The binder covers a patch of an NlpE-like protein from Pseudoalteromonas that comprises the exposed edge of a β-strand, the loop following it, and parts of nearby strands and loops. Backbone groups along the edge are available for hydrogen bonding, with both hydrophobic and polar side chains around them. All structures and binding outcomes here are computed predictions, and none has been measured.

Target sequence: MKRTSILLGVSLVAGCNHLATSQAAWTMTKQGLTYQGKLIDQHSAKELTCSECVVTQQTMLTPFGPSYYTKLHIGGQLKAIWGQSPRAELFIPNNTGRTLITLKKGQQPDSWQALFNGKRHLIYSAQSQQLTIGAVDYTLLVTPSKQAQNFTYNLLVNRP

Starting sequence of the 83-residue minibinder: MLKKEKMKVKGLNVKVEVNIYPSDEEGEYYLVVQFTVEKPDGSENITEVIFPLKMENDEVKISDEELEKYYKEGLEKFEKSLQ

A model of the two together, with the target as the first chain:
């Protein structure tokens, strides 16, 4: 639906908490996910304080080593994940289930073939990617790690 | 859900849930043993132990004996991770 969003800020001024949790407050940069212009990593995400924010941590013990996630829920809905994975499999725990993305090294430097929705998708490290998985839109940033074939990722749920 | 229990592990209240999830890789599946620890302040920490499974005949079936084996192995790995 193409909606001419004449955002009448006058009626939204009284809702500062709403603006703080809105999609406009979150931006994916090539350095990572930012909230109100401030870069947030997996450690500083624990310090986020906003209306109805809940930050949880999750460890997944895989045959290839531990994977770590820091997740933000706002109003009971998943909003963001800061993850570290020992190998090219990402479990995205969300409100409706789990999604697995398999990343295989691509032919070009810093490229990956991402398997999801039964299809192969080309993505690149250090570049945000827009993904639709099931009925949910995401912004994904994958960053190679120097530690033991690990990589990190930042995931943003684009308006649940 | 294959199993759901509450227990105490090293003094912590732990909820254990066992599920099977599909992979996009050629009909592969994972058995996941999830441990949720509720801290006194109401927050939760989640640890999951993952076991790859292979599909047979378009179904993933697991016997009670196999489920118990994965559950026990998952619990052992979880307890070790609490170090």

In the starting model, the binder's fourth strand pairs with the target's edge through backbone hydrogen bonds, from Ile46 and Glu48 to target Thr59 and from Glu48 and Ile50 to target Leu61. Binder Glu48 also forms a salt bridge with target Arg98, while a binder loop reaches target Lys104, Leu115 and Phe116. Each variant is compared with the parent, meaning the best design up to that point.

## Variant 1: position 50

Leucine stands in place of binder Ile50, which rests against target Met60, Thr62 and Phe91. The substitution is expected to leave binding about as it is. Leucine keeps Met60, Phe91 and the backbone bond to Leu61, but loses Thr62. The two isomers probably bury similar hydrophobic surface, and the parent is retained.

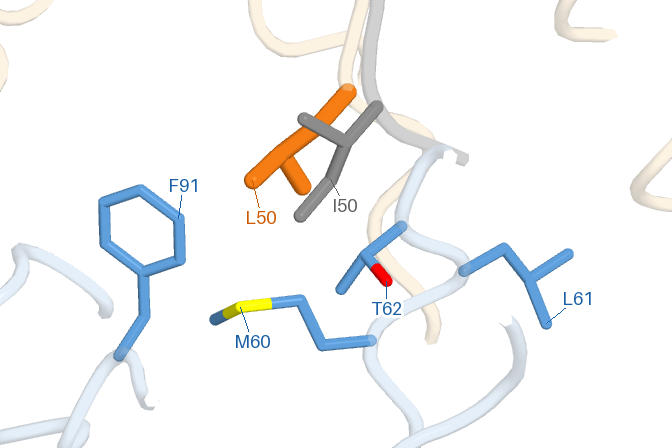
Leucine in place of Ile50 near target Met60, Leu61, Thr62 and Phe91, with the old side chain gray, the new one orange and target residues blue. The close-ups each come from a single predicted structure, whose polar contacts are dashed; a bond that most other predictions lack is treated as absent in the text.

## Variant 2: position 49

Isoleucine goes in place of binder Val49, a residue of the pairing strand that touches target Leu61. In the prediction, this pushes binding downward, and the parent stays. The variant has no reliably modelled arrangement on the target, so its contacts cannot be read. The site may be too tight for even one extra carbon.

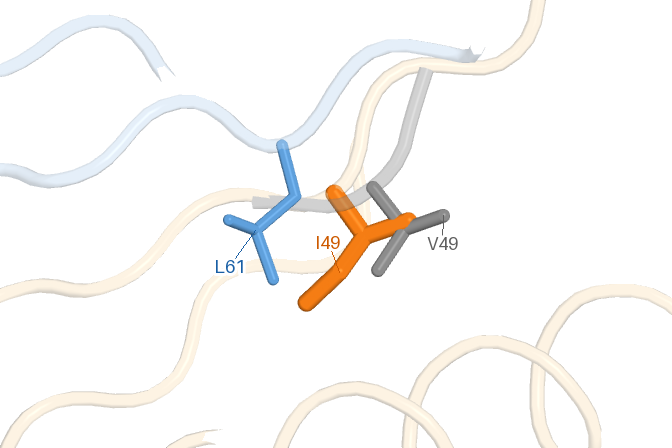
Isoleucine in place of Val49, with target Leu61.

## Variant 3: position 47

This variant has leucine in place of binder Thr47, which lies against target Thr59 and Leu61. Carrying it, the binder is predicted to attach much less firmly, and the substitution is dropped. Again the placement on the target is uncertain. Threonine branches at its β-carbon, which favors strand geometry, so the larger leucine may crowd the interface or unsettle the pairing.

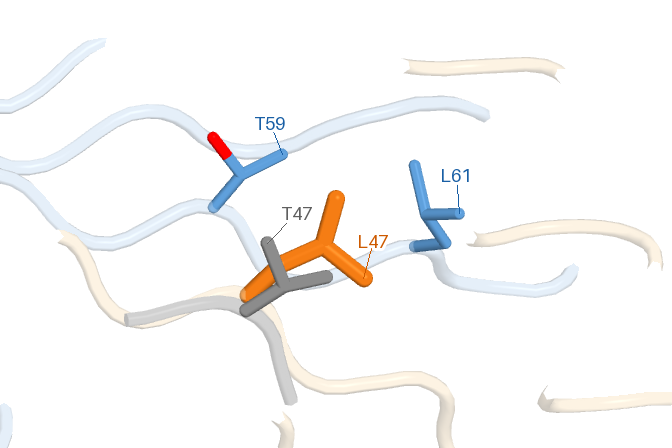
Leucine in place of Thr47, with target Thr59 and Leu61.

## Variant 4: position 24

Asparagine stands in place of Asp24, a binder loop residue that touches target Phe116. The substitution is expected to raise affinity for the target, and this variant becomes the parent.

Asn24 lies against target Thr102 and Leu115, hydrogen bonding to Thr102 and to the backbone of Leu115. The shape of the side chain hardly changes, but its charge is gone and its amide can donate hydrogen bonds as well as accept them. That probably suits a partly hydrophobic site with polar groups to satisfy.

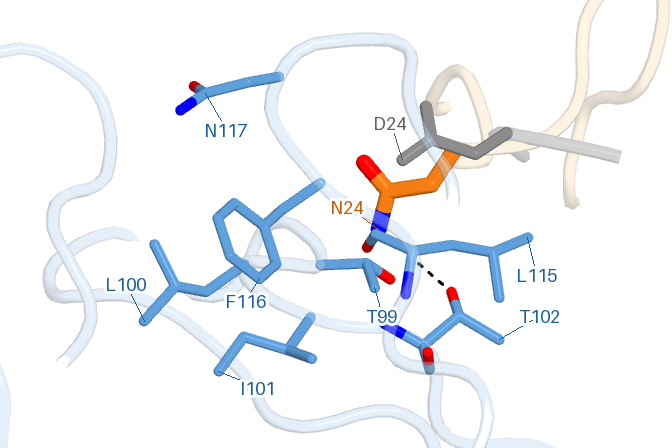
Asparagine in place of Asp24, with target residues including Thr102, Leu115 and Phe116.

## Variant 5: positions 24 and 81

Glycine in place of Asn24 accompanies lysine in place of Ser81. In the parent, Asn24 bonds to target Thr102 and Leu115, while Ser81, on the binder's helix, only grazes target Leu61. With this pair, the binder ends up binding worse in the model, and neither is kept.

Gly24 merely brushes Leu115, and Lys81 reaches target Thr59. Elsewhere, the backbone of binder Ser23 bonds to Thr102, and binder Ile50 gains contact with Thr62. Loss of the amide is a plausible cause of the decline, although the lysine may contribute.

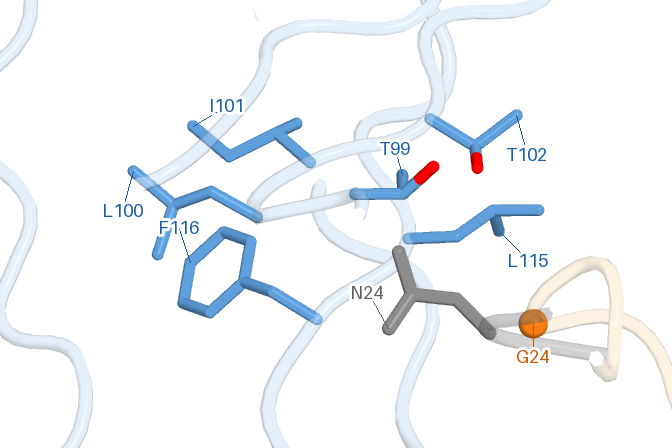
Glycine in place of Asn24, with target residues including Thr102 and Leu115.

## Variant 6: position 52

Isoleucine goes in place of binder Pro52, which sits on the pairing strand against target Pro63. This is expected to improve binding, and the variant, which also carries Asn24, becomes the parent. Ile52 keeps Pro63 and reaches target Phe64 as well. The gain likely comes from covering more of this hydrophobic loop, perhaps helped by isoleucine's greater suitability for a strand.

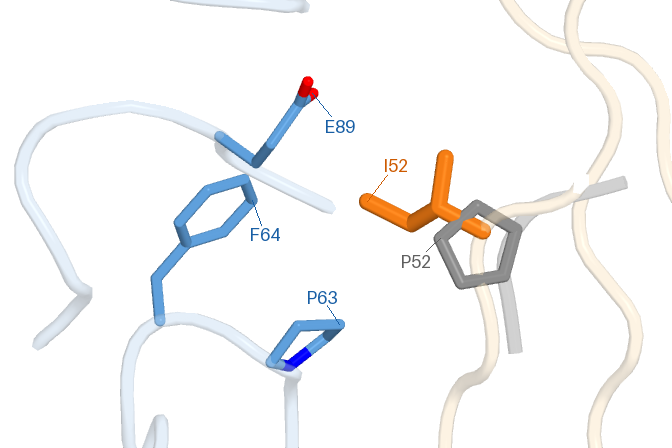
Isoleucine in place of Pro52, with target Pro63, Phe64 and Glu89.

## Variant 7: position 25

Here tryptophan stands in place of binder Glu25, a loop residue that forms a salt bridge with target Lys104. The change moves predicted binding essentially nowhere, so glutamate stays. The tryptophan spreads over target Thr102, Lys104, Leu115 and Arg120. Its broader contact may roughly repay the loss of the charge pair.

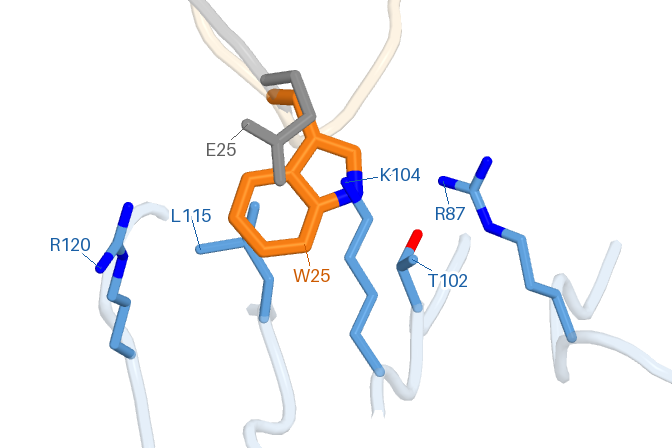
Tryptophan in place of Glu25, with target Arg87, Thr102, Lys104, Leu115 and Arg120.

## Variant 8: position 24

Serine goes in place of binder Asn24, which in the current parent bonds to target Thr102 and to the backbones of Leu100 and Leu115. Carrying serine, the binder is expected to hold the target less firmly, and asparagine is retained.

Ser24 still touches Thr102, but now hydrogen bonds to target Glu89 through both side chain and backbone. The short hydroxyl side chain probably cannot span the partners that the amide joins, and the new bonds apparently do not compensate.

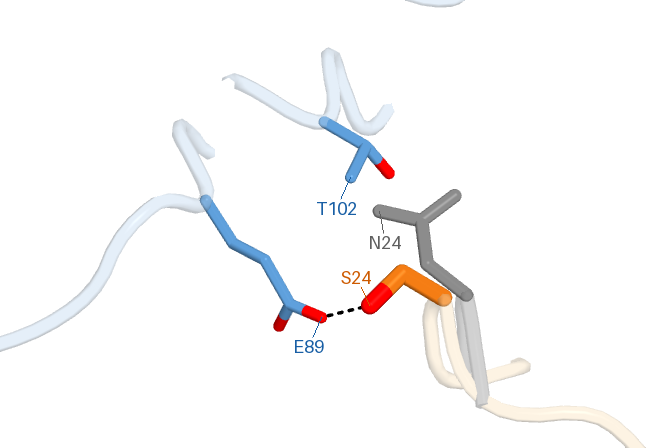
Serine in place of Asn24 near target Glu89 and Thr102, with the old binder superimposed on the new pose.

## Variant 9: positions 19 and 24

Glycine in place of Asn19 is combined with aspartate in place of Asn24. Asn19, on the binder's second strand, has no lasting contact with the target, whereas Asn24 bonds to target Leu100, Thr102 and Leu115. Together the substitutions are expected to lower affinity sharply, and both are discarded.

Gly19 makes no lasting contact either. Asp24 touches target Leu115 and Phe116 and bonds to the backbone of Asn117, giving up the earlier hydrogen bonds. This agrees with the preference for asparagine in variant 4, but glycine may also destabilize the binder's sheet, and the two effects cannot be separated.

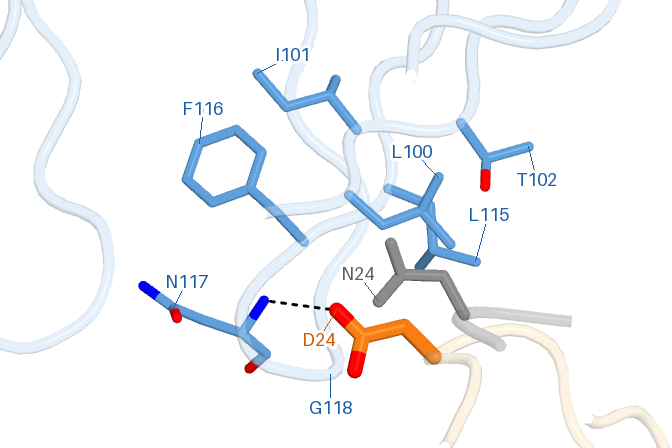
Aspartate in place of Asn24, with target residues including Thr102, Leu115, Phe116 and Asn117.

## Variant 10: position 49

Tryptophan stands in place of binder Val49, the neighbor of target Leu61. The modelled binder ends up binding far worse, and valine stays. No dependable bound arrangement emerges. Since isoleucine also fares poorly and the much larger tryptophan fares worse still, limited room is a reasonable inference.

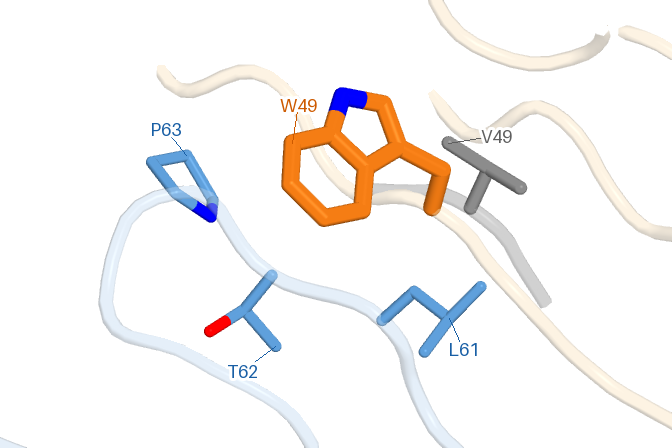
Tryptophan in place of Val49, with target Leu61, Thr62 and Pro63.

## Variant 11: position 24

This variant has tyrosine in place of binder Asn24, whose hydrogen bonds reach target Leu100, Thr102 and Leu115. The substitution is expected to weaken binding greatly and is not carried forward. Tyr24 touches only target Phe116, and the hydrogen bonds disappear. The ring is probably too bulky to sit where the amide does, and aromatic contact seems a poor exchange.

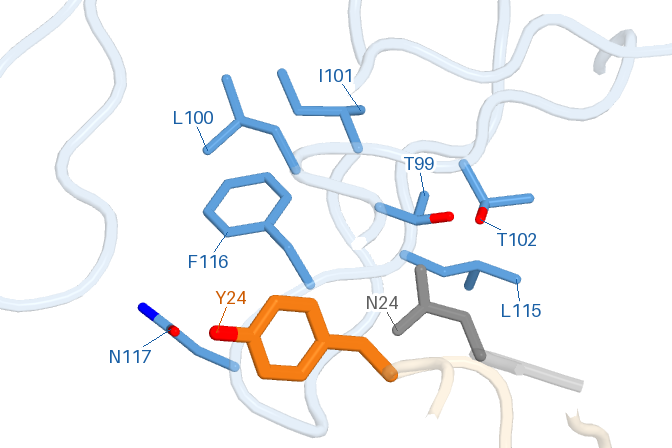
Tyrosine in place of Asn24, with target residues including Leu100, Thr102, Leu115 and Phe116.

## Variant 12: position 50

Tyrosine goes in place of binder Ile50, which in this parent contacts target Met60 and Thr62. Predicted binding is pushed downward, so the parent is unchanged.

Tyr50 keeps Met60 and the backbone bond to Leu61, exchanges Thr62 for Phe91, and adds a hydrogen bond to target Arg98. These contacts do not explain the decline, particularly as leucine loses Thr62 without evident cost. A rigid ring may simply fit less comfortably than an aliphatic chain.

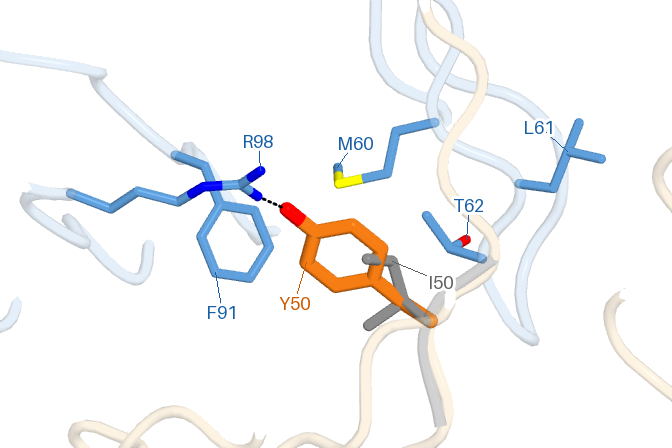
Tyrosine in place of Ile50, with target Met60, Leu61, Thr62, Phe91 and Arg98.

## Variant 13: positions 50 and 81

Methionine in place of Ile50 comes with histidine in place of Ser81. In the parent, binder Ile50 rests on target Met60 and Thr62, and binder Ser81 scarcely reaches target Leu61. Carrying both substitutions, the binder is predicted to attach more firmly, and this variant becomes the parent.

Met50 touches Met60, Thr62 and Phe91 together while preserving the backbone bond to Leu61. His81 settles against target Thr59 and Leu61. Flexible methionine may conform well to the hydrophobic patch, and histidine may let the helix cover the target's edge strand, but neither can be credited alone.

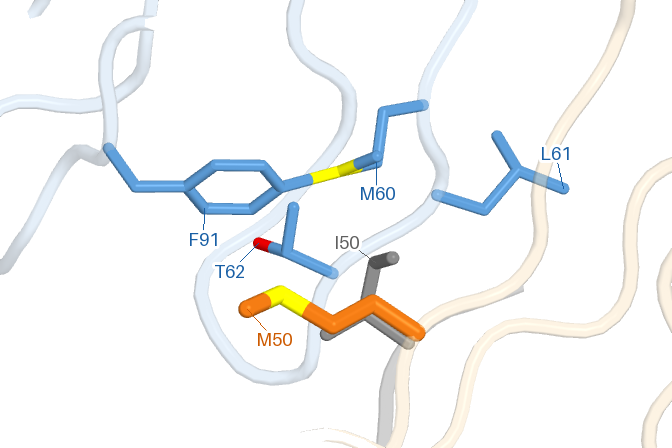
Methionine in place of Ile50, with target Met60, Leu61, Thr62 and Phe91.

## Variant 14: positions 24 and 81

Aspartate in place of Asn24 and serine in place of His81 restore the binder's starting residues. In the parent, Asn24 bonds to target Thr102 and Leu115, and His81 lies on target Thr59 and Leu61. The pair is expected to lower affinity, and the parent is kept.

Asp24 only skims target Leu100, Thr102 and Leu115, and Ser81 has no persistent contact. Binder Glu48 gains a salt bridge to target Arg98, apparently without making up the difference. Because aspartate is already disfavored at position 24, the result does not establish how much His81 contributes.

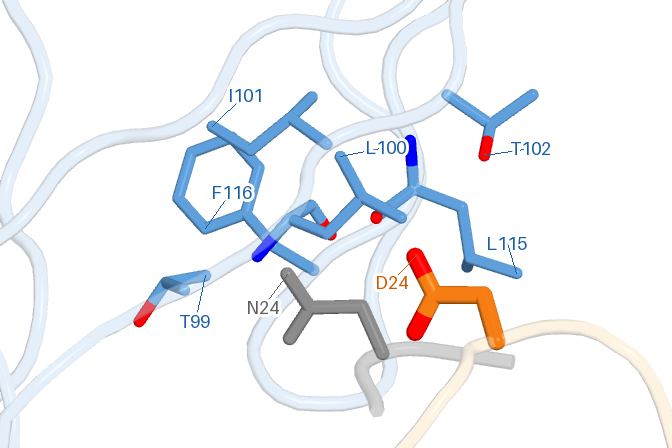
Aspartate in place of Asn24, with target residues including Leu100, Thr102 and Leu115.

## Variant 15: positions 32 and 46

Isoleucine in place of Val32 accompanies leucine in place of Ile46. Val32, on the binder's third strand, has no steady partner on the target, while Ile46 touches target Gln58 and bonds through its backbone to Thr59. In the prediction, the binder ends up binding about as well as before, and neither substitution is adopted.

Ile32 just brushes target Met60, and Leu46 reproduces the contacts of isoleucine. The backbone bond requires no particular side chain, which may help explain the tolerance.

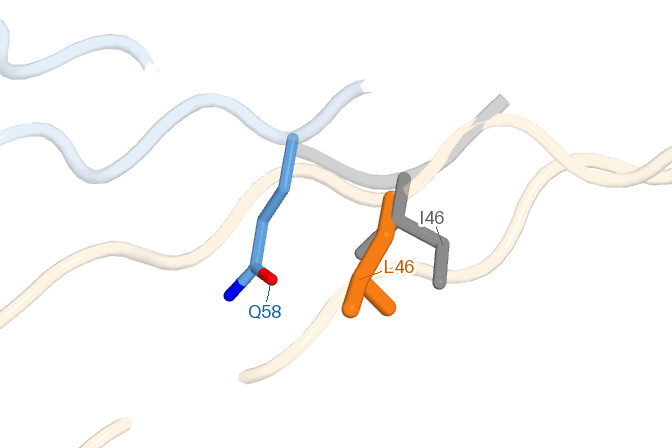
Leucine in place of Ile46, with target Gln58.

## Variant 16: position 77

Phenylalanine stands in place of Lys77, a residue of the binder's helix that lightly touches target Leu61. This is expected to weaken binding greatly, so lysine stays. Phe77 makes the same marginal contact, which leaves the loss unexplained. The ring might disturb how the helix sits on the rest of the binder.

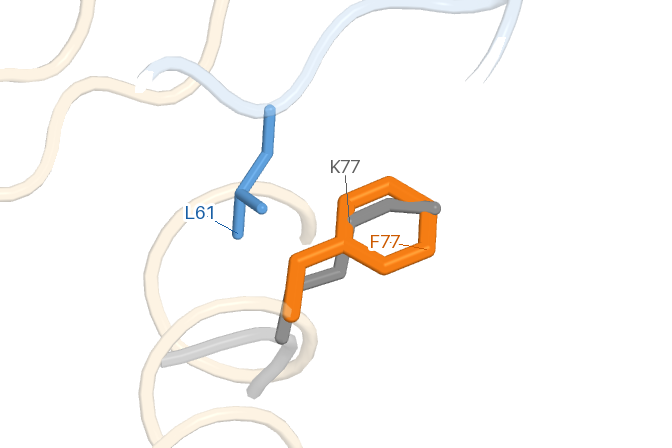
Phenylalanine in place of Lys77, with target Leu61.

## The final design and the target's preferences

The best design overall is variant 13, which differs from the start by Asn24, Met50, Ile52 and His81. It is predicted to bind far better than the starting design, and its interface is modelled with confidence.

Final sequence: MLKKEKMKVKGLNVKVEVNIYPSNEEGEYYLVVQFTVEKPDGSENITEVMFILKMENDEVKISDEELEKYYKEGLEKFEKHLQ

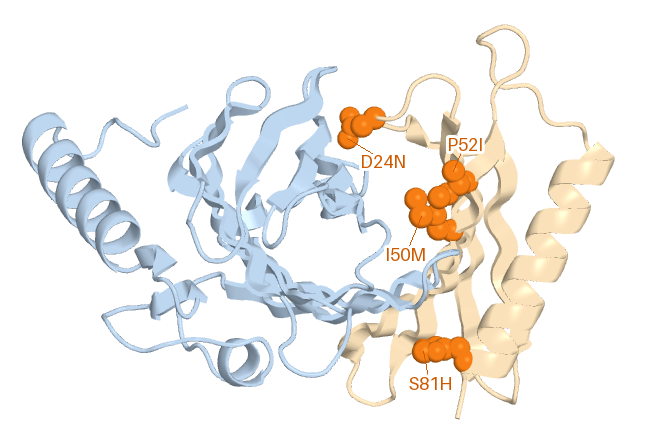
The whole final complex, with the target pale blue, the binder pale orange and side chains that differ from the start shown as orange spheres.

The predictions favor a binder that pairs a strand with target Thr59 and Leu61 through the backbone of positions 46, 48 and 50, with Glu48 also bonding to target Gln58. The side chains facing Leu61 are best left compact, as Thr47 and Val49. Position 50 suits a nonaromatic hydrophobic residue against target Met60, Thr62 and Phe91, and position 52 suits isoleucine against Pro63 and Phe64. Histidine at 81, favored in combination with Met50, adds cover over Thr59 and Leu61, while binder Tyr21 rests against target Arg98.

In the binder's loop, the predictions favor the neutral amide of asparagine at position 24, linking target Thr102 to the Leu115 backbone. Position 25 is more permissive, accepting either glutamate or tryptophan beside target Lys104. The computed outcomes argue against larger side chains at 47 and 49, tyrosine at 50, phenylalanine at 77, and exchanging Asn24 for a shorter, acidic or aromatic residue.